Q: The site on this target, a gamma-butyrobetaine hydroxylase-like N-terminal domain-containing protein from Hyphomicrobiales, features a lone tryptophan on a helix beside exposed strands. How does the starting nanobody meet it?

Target: MGLQPQSTVDGPLFDANDAPEEIVVARGGRDFRMSWTDGSKAETGAEQLRLRCRCAWCTRARADGEFPNAFEDVAIVAIEPFGAHAAHIRFSDGHDRGIFPWTYLRGIATGAAEAAVRPRG

Starting nanobody: QVQLVESGGGLVQAGGSLRLSCAASGRIPSTLILGWFRQAPGKERDIVAAIQWGSGMKYYADSVKGRFTISRDNAKNTVYLQMNSLKPEDTAVYYCNANLNLYPTDPSYGSWGQGTQVTVSS

Structure prediction before any mutation:
Amino acid sequence: MGLQPQSTVDGPLFDANDAPEEIVVARGGRDFRMSWTDGSKAETGAEQLRLRCRCAWCTRARADGEFPNAFEDVAIVAIEPFGAHAAHIRFSDGHDRGIFPWTYLRGIATGAAEAAVRPRG
Amino acid sequence: QVQLVESGGGLVQAGGSLRLSCAASGRIPSTLILGWFRQAPGKERDIVAAIQWGSGMKYYADSVKGRFTISRDNAKNTVYLQMNSLKPEDTAVYYCNANLNLYPTDPSYGSWGQGTQVTVSS
């Protein structure tokens, strides 16, 4: 059994593979592709990200039954790294509240992540 | 307050290569993103490639992915753009930019260099 604290190996408390090493944005911001150091790749669309935004305003709109089923022609217009683990993504519809963990972005792009966990009773 | 100076532009035949340099003066924060934009006459300034100084995370425009490579040299405070397989449509003034966005579509942000001309002859 190893005796070293887990944090002494890699400094910060996050997985070095969380963030992609490279991103590409295509078709005027409608496509978003990510590549990681392990050679894996994933691609998704701006609309898929917009539909899966988890900010407080989007969460409230879903709860009220007022969240749109589609965002026609929506595009990414900015990507700012937000700490080591997330990106702040702004959309062409003026929505600028989206903080997306890189693991969540990967999950959206691979079809592995759901937009929200079901509430428990 | 980061000052940026580009160099390495010139005239080259289609299919050729050039390497642009952007030397930054002053301390570069690890979160700063250095990138390249280009502007052809009468056109808007377009993002080409970017790199976050500390992490090395990179962005490429789809039109240059596979042909251009962005890199940095910490010891020289310099970002490079290696441009291979150049085409006449790559002809533009190339500008170095410092900002906080990895995909900045609004060119009003950040600090800019004076630009370096790249001309690709057919």

A: The structures and binding effects here are all computed judgements, not measurements. Numbering runs sequentially along each chain, without an antibody scheme.

Binder M57, in CDR2, rests on that tryptophan, target W102. Binder K58 and Y60 form backbone hydrogen bonds with the target strand carrying E21 and I23, while framework D62 and K65 make salt bridges to target R33 and E22, respectively. CDR3 lies along a second stretch of the target, from I76 to P81.

Q: The first mutant has T to D at position 31 and M to L at position 57. It binds about as well as the starting design: true or false?

A: False; it is predicted to bind better and becomes the running best. Binder position 31, in CDR1, has no steady contact either way. L57 keeps target W102 and adds P20, so branched leucine may fit this nonpolar patch better, though the mutations are not tested separately.

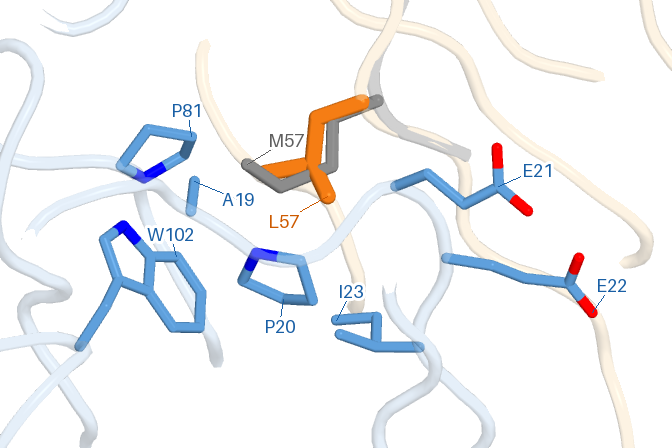
M to L at position 57, with the old side chain gray, the new one orange and target residues, including P20 and W102, blue. Throughout, dashed lines are the polar contacts of just the one model drawn; a bond that most other predictions lack is treated as absent in the text.

Q: Would K to Y at position 58 impair recognition of the target?

A: Yes, predicted recognition is severely impaired. Binder K58 bonds through its backbone to target E21 and I23, whereas the mutant cannot be placed with confidence. Tyrosine has the same backbone, so the loss may involve removing a positive charge near target E21 and E22.

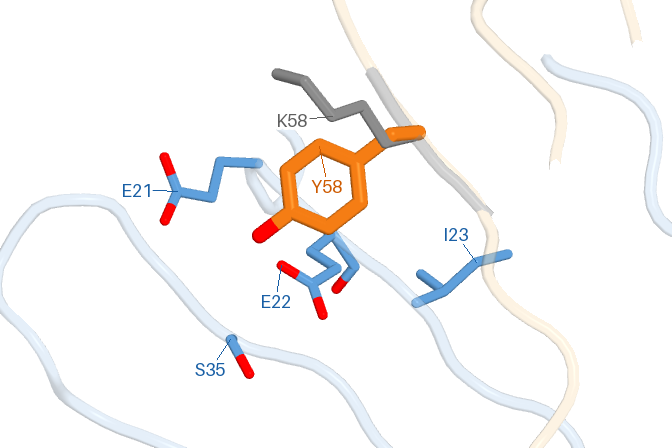
K to Y at position 58, overlaid on the earlier pose near target E21, E22 and I23.

Q: What is the verdict on Y to R at position 59 with L to S at position 100?

A: Unfavourable; modelled binding drops sharply. Binder Y59 lies against target I23, V24 and V25, while L100, in CDR3, only grazes target E80 and P81. The mutant has no reliable pose. Charged arginine plausibly suits that greasy strand poorly, but serine may share the blame.

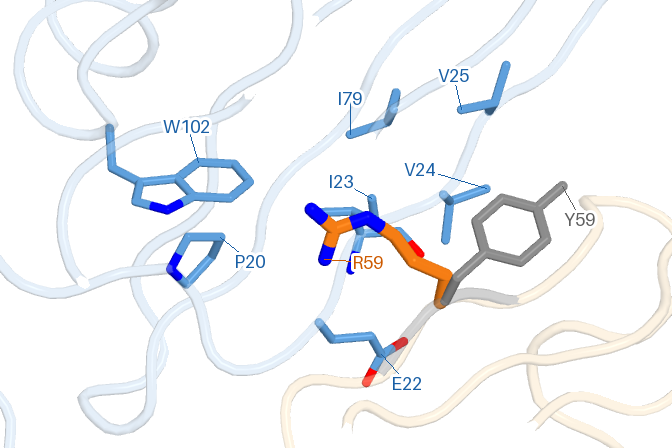
Y to R at position 59, overlaid on the earlier pose near target I23, V24 and V25.

Q: True or false: Y to D at both positions 59 and 103 gives looser binding than the running best.

A: True, far looser by prediction. Binder Y103, in CDR3, covers target V25, G29, I76, V77 and I79. With both rings gone, no dependable arrangement emerges, probably because small, charged aspartates cannot cover these largely nonpolar surfaces.

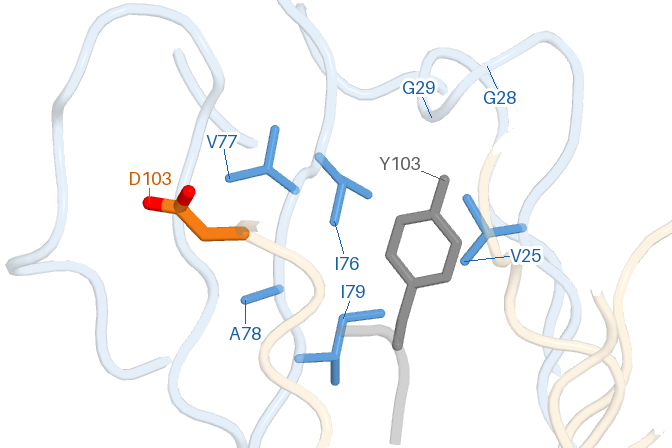
Y to D at position 103, overlaid on the earlier pose near target V25, I76 and I79.

Q: Can a mutant with Q to N at position 52 and L to M at position 57 out-bind the running best?

A: No, it is predicted to fall far short. In CDR2, Q52 leans on target P81, which the shorter asparagine hardly reaches. Methionine keeps target W102 but gives up P20, and binder D62 loses target V24. Reduced packing at either mutated position could contribute.

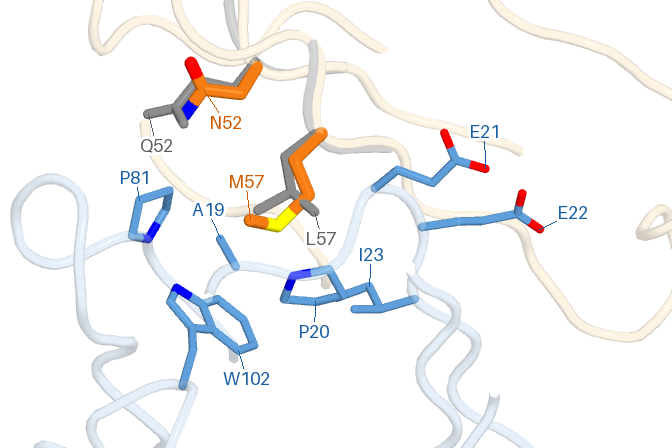
L to M at position 57 and Q to N at position 52, near target P20, P81 and W102.

Q: Suppose I claim that Y to I at position 109 leaves binding about equal. True or false?

A: True, the two are predicted to bind about equally. Neither side chain at this CDR3 position holds a steady target contact, and the running best keeps its tyrosine.

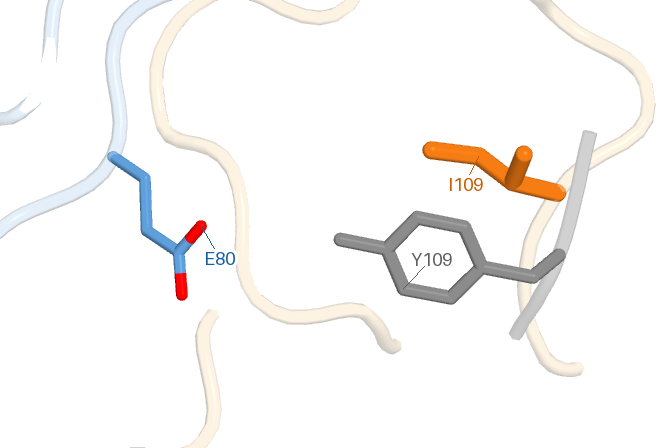
Y to I at position 109, with target E80.

Q: N to F at position 101 with Y to S at position 103 would impair recognition. True?

A: True, computed recognition suffers greatly. In CDR3, N101 touches target A78 and hydrogen-bonds to the backbone of target I79, while Y103 spans both strands. The mutant's placement is uncertain. Losing the broad tyrosine ring is a likely cause, although phenylalanine's bulk may also matter.

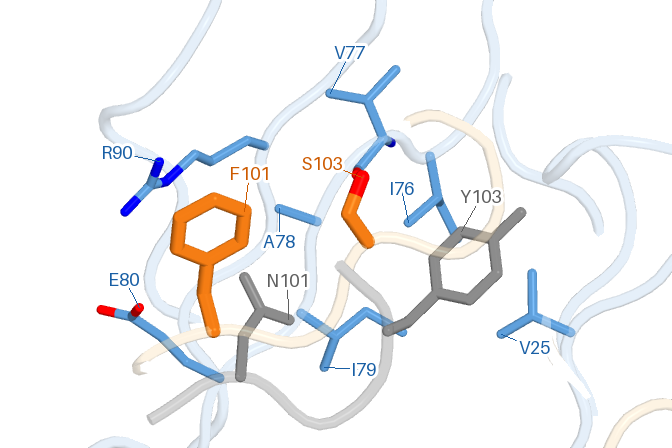
Y to S at position 103 and N to F at position 101, near target V25, A78 and I79.

Q: What verdict would you give K to N at position 58?

A: Unfavourable; expected binding falls steeply. No trustworthy pose shows whether the backbone bonds to target E21 and I23 survive. Both a large and a small neutral replacement now fail alone, which suggests that lysine's charge or flexible reach matters.

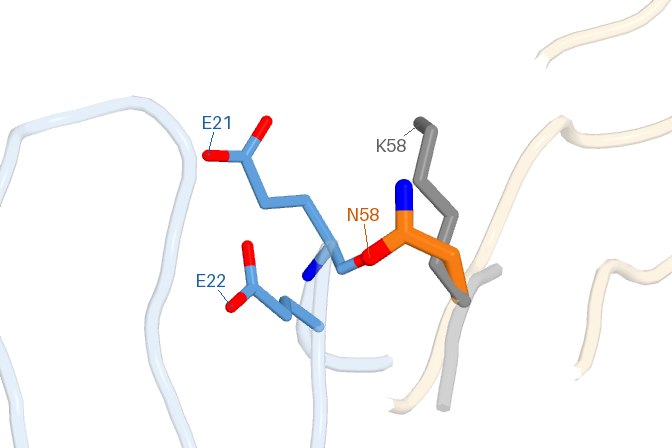
K to N at position 58, overlaid on the earlier pose near target E21 and E22.

Q: True or false: with L to I at position 57 and T to V at position 105, the mutant binds less tightly than the running best.

A: True, it is modelled as much weaker. Isoleucine touches target A19 in place of P20 and W102. In CDR3, valine still touches target V77, but threonine's hydrogen bonds to that backbone disappear. Binder Y103 gains contact with target A78 and a backbone bond to I79, without rescuing the mutant. Altered branching at 57, the missing hydroxyl at 105, or both may be responsible.

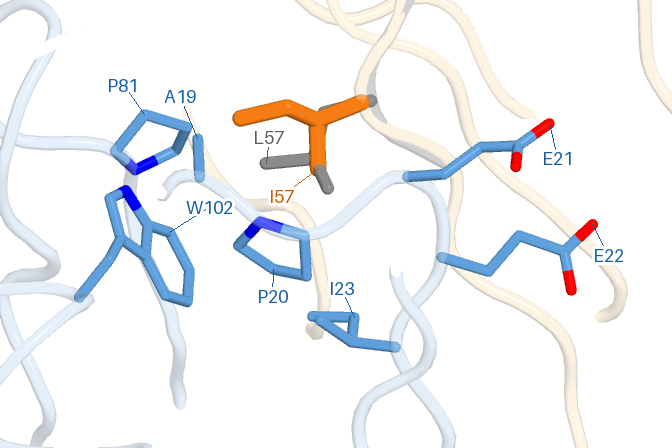
L to I at position 57, near target A19, P20 and W102.

Q: Can L to K at position 100 with N to A at position 101 beat the running best?

A: Yes, predicted binding improves, and both mutations carry forward. Like leucine, K100 only brushes target E80 and P81, though its charge may complement the glutamate. A101 touches target E80, giving up asparagine's contacts with A78 and I79. Binder Y103 gains a backbone bond to target I79, while T105 loses its backbone-to-backbone bond with target V77. The loop may be settling differently, but neither mutation earns sole credit.

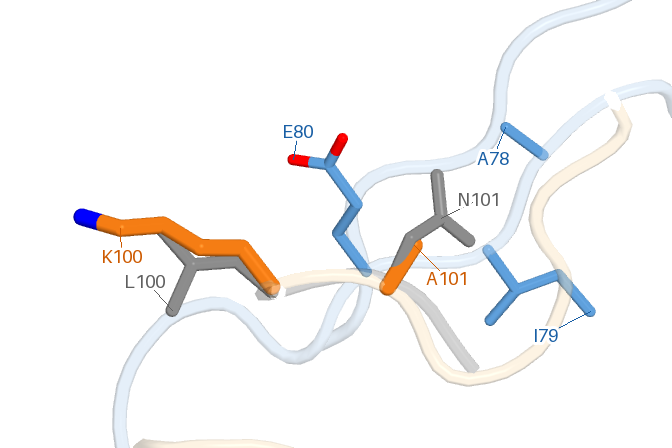
N to A at position 101 and L to K at position 100, near target A78, I79 and E80.

Q: My claim is that G to I at position 54 with G to L at position 56 matches the running best. True or false?

A: False; it is predicted to bind worse. In CDR2, position 54 still lacks a steady contact and position 56 still skims target E21, so contacts do not explain it. The loop may need backbone angles that glycine adopts more easily.

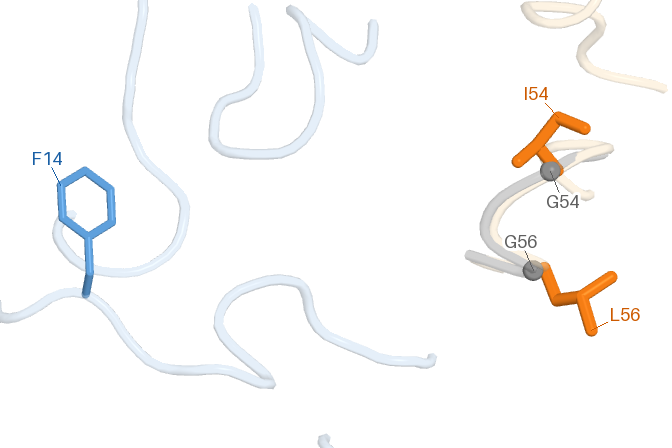
G to L at position 56 and G to I at position 54, with target F14.

Q: Would L to Y at position 32 impair recognition?

A: Yes, and heavily, according to the prediction. Neither residue at this CDR1 position steadily touches the target, leaving the result unexplained by contacts. A larger ring might disturb the nanobody's own packing.

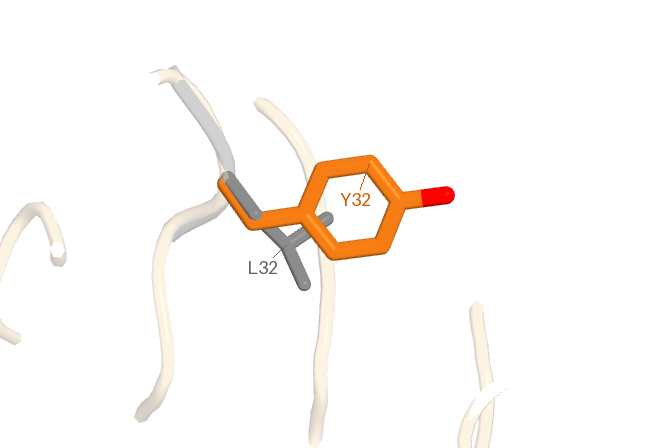
L to Y at position 32, with no target residue close enough to draw.

Q: How do you judge K to A at position 100 with T to V at position 105?

A: Unfavourable; computed binding goes far down. Position 100 remains at the fringe of target E80 and P81, now uncharged. Valine loses both threonine's hydrogen bond and its packing with target V77. Both mutants carrying V105 fare badly, hinting that the hydroxyl matters, but each includes another mutation.

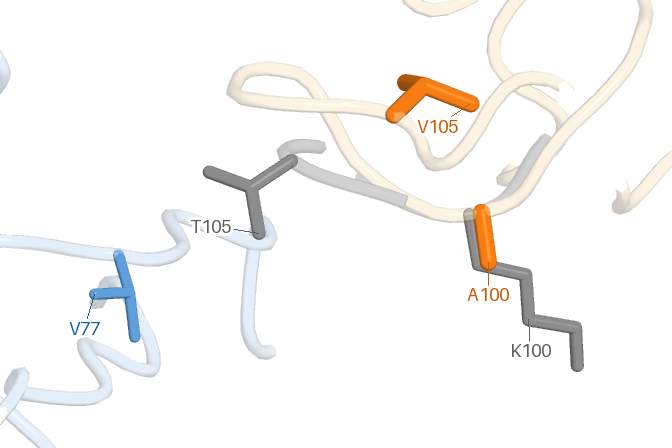
K to A at position 100 and T to V at position 105, with target V77.

Q: True or false: I to S at position 33 loosens binding relative to the running best.

A: False; predicted binding is roughly equal, and I33 stays. Serine drops this CDR1 contact with target P81, while binder L57 picks up target E22 and T105 regains backbone pairing with target V77. The lost contact seems either dispensable or offset.

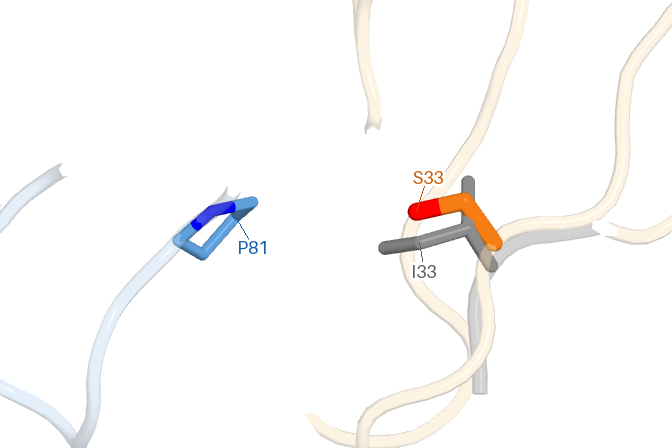
I to S at position 33, with target P81.

Q: Can the mutant with P to V at position 104 out-bind the running best?

A: Yes, it is predicted to, and it becomes the running best. In CDR3, proline scarcely meets target V77, whereas valine sits against target A78. Binder T105 recovers backbone pairing with V77, and binder K65 gains packing against target E22 as K58 loses it. Removing proline's rigid ring may let the loop follow the target strand more closely.

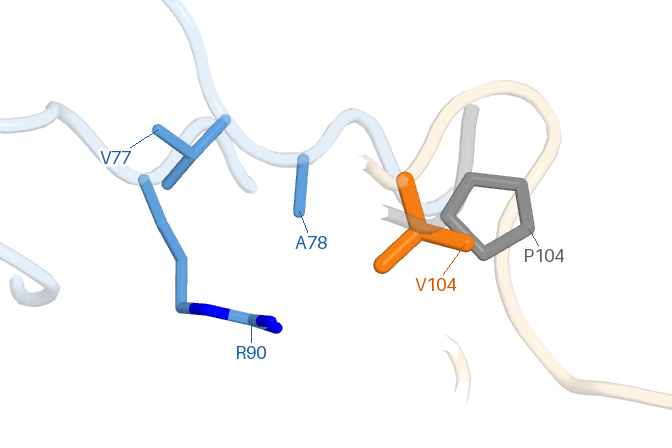
P to V at position 104, near target V77, A78 and R90.

Q: Which design is best overall?

A: That one, with a confidently modelled interface and far better predicted binding than the start. It carries T to D at position 31, M to L at position 57, L to K at position 100, N to A at position 101 and P to V at position 104.

Final nanobody: QVQLVESGGGLVQAGGSLRLSCAASGRIPSDLILGWFRQAPGKERDIVAAIQWGSGLKYYADSVKGRFTISRDNAKNTVYLQMNSLKPEDTAVYYCNANKALYVTDPSYGSWGQGTQVTVSS

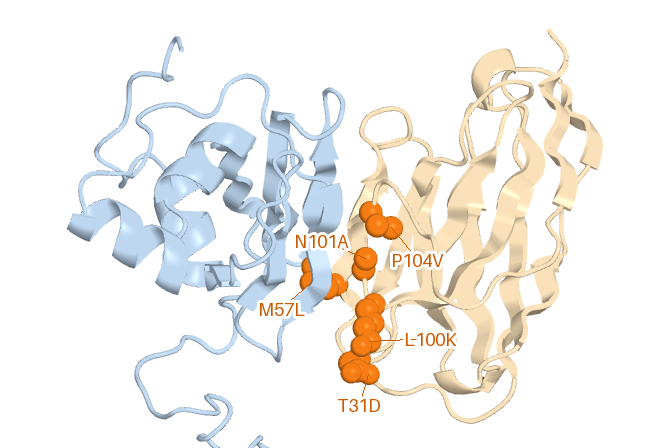
The whole final complex, with the target pale blue, the binder pale orange and side chains that differ from the start as orange spheres.

Q: What does this target want from a binder?

A: The predictions favour backbone pairing along both target stretches, with nonpolar side chains covering them. Along the first, that means leucine at binder position 57 against target P20 and W102, lysine at 58 near the glutamates, and aromatic Y59 over target I23 to V25. Framework Y60, D62 and K65 add backbone bonding and salt bridges, though no mutant tests them.

Along the second, binder L102 and Y103 pair with target I79, with the tyrosine ring bridging both strands. Valine is favoured over proline at 104. Threonine at 105, glutamine at 52, and lysine at 100 beside a small residue at 101 are supported only by paired mutations.

The predictions argue against the neutral replacements at 58, a bulky ring at 32, enlarging both glycines at 54 and 56, and combinations that trade Y59 or Y103 for charged or small polar residues.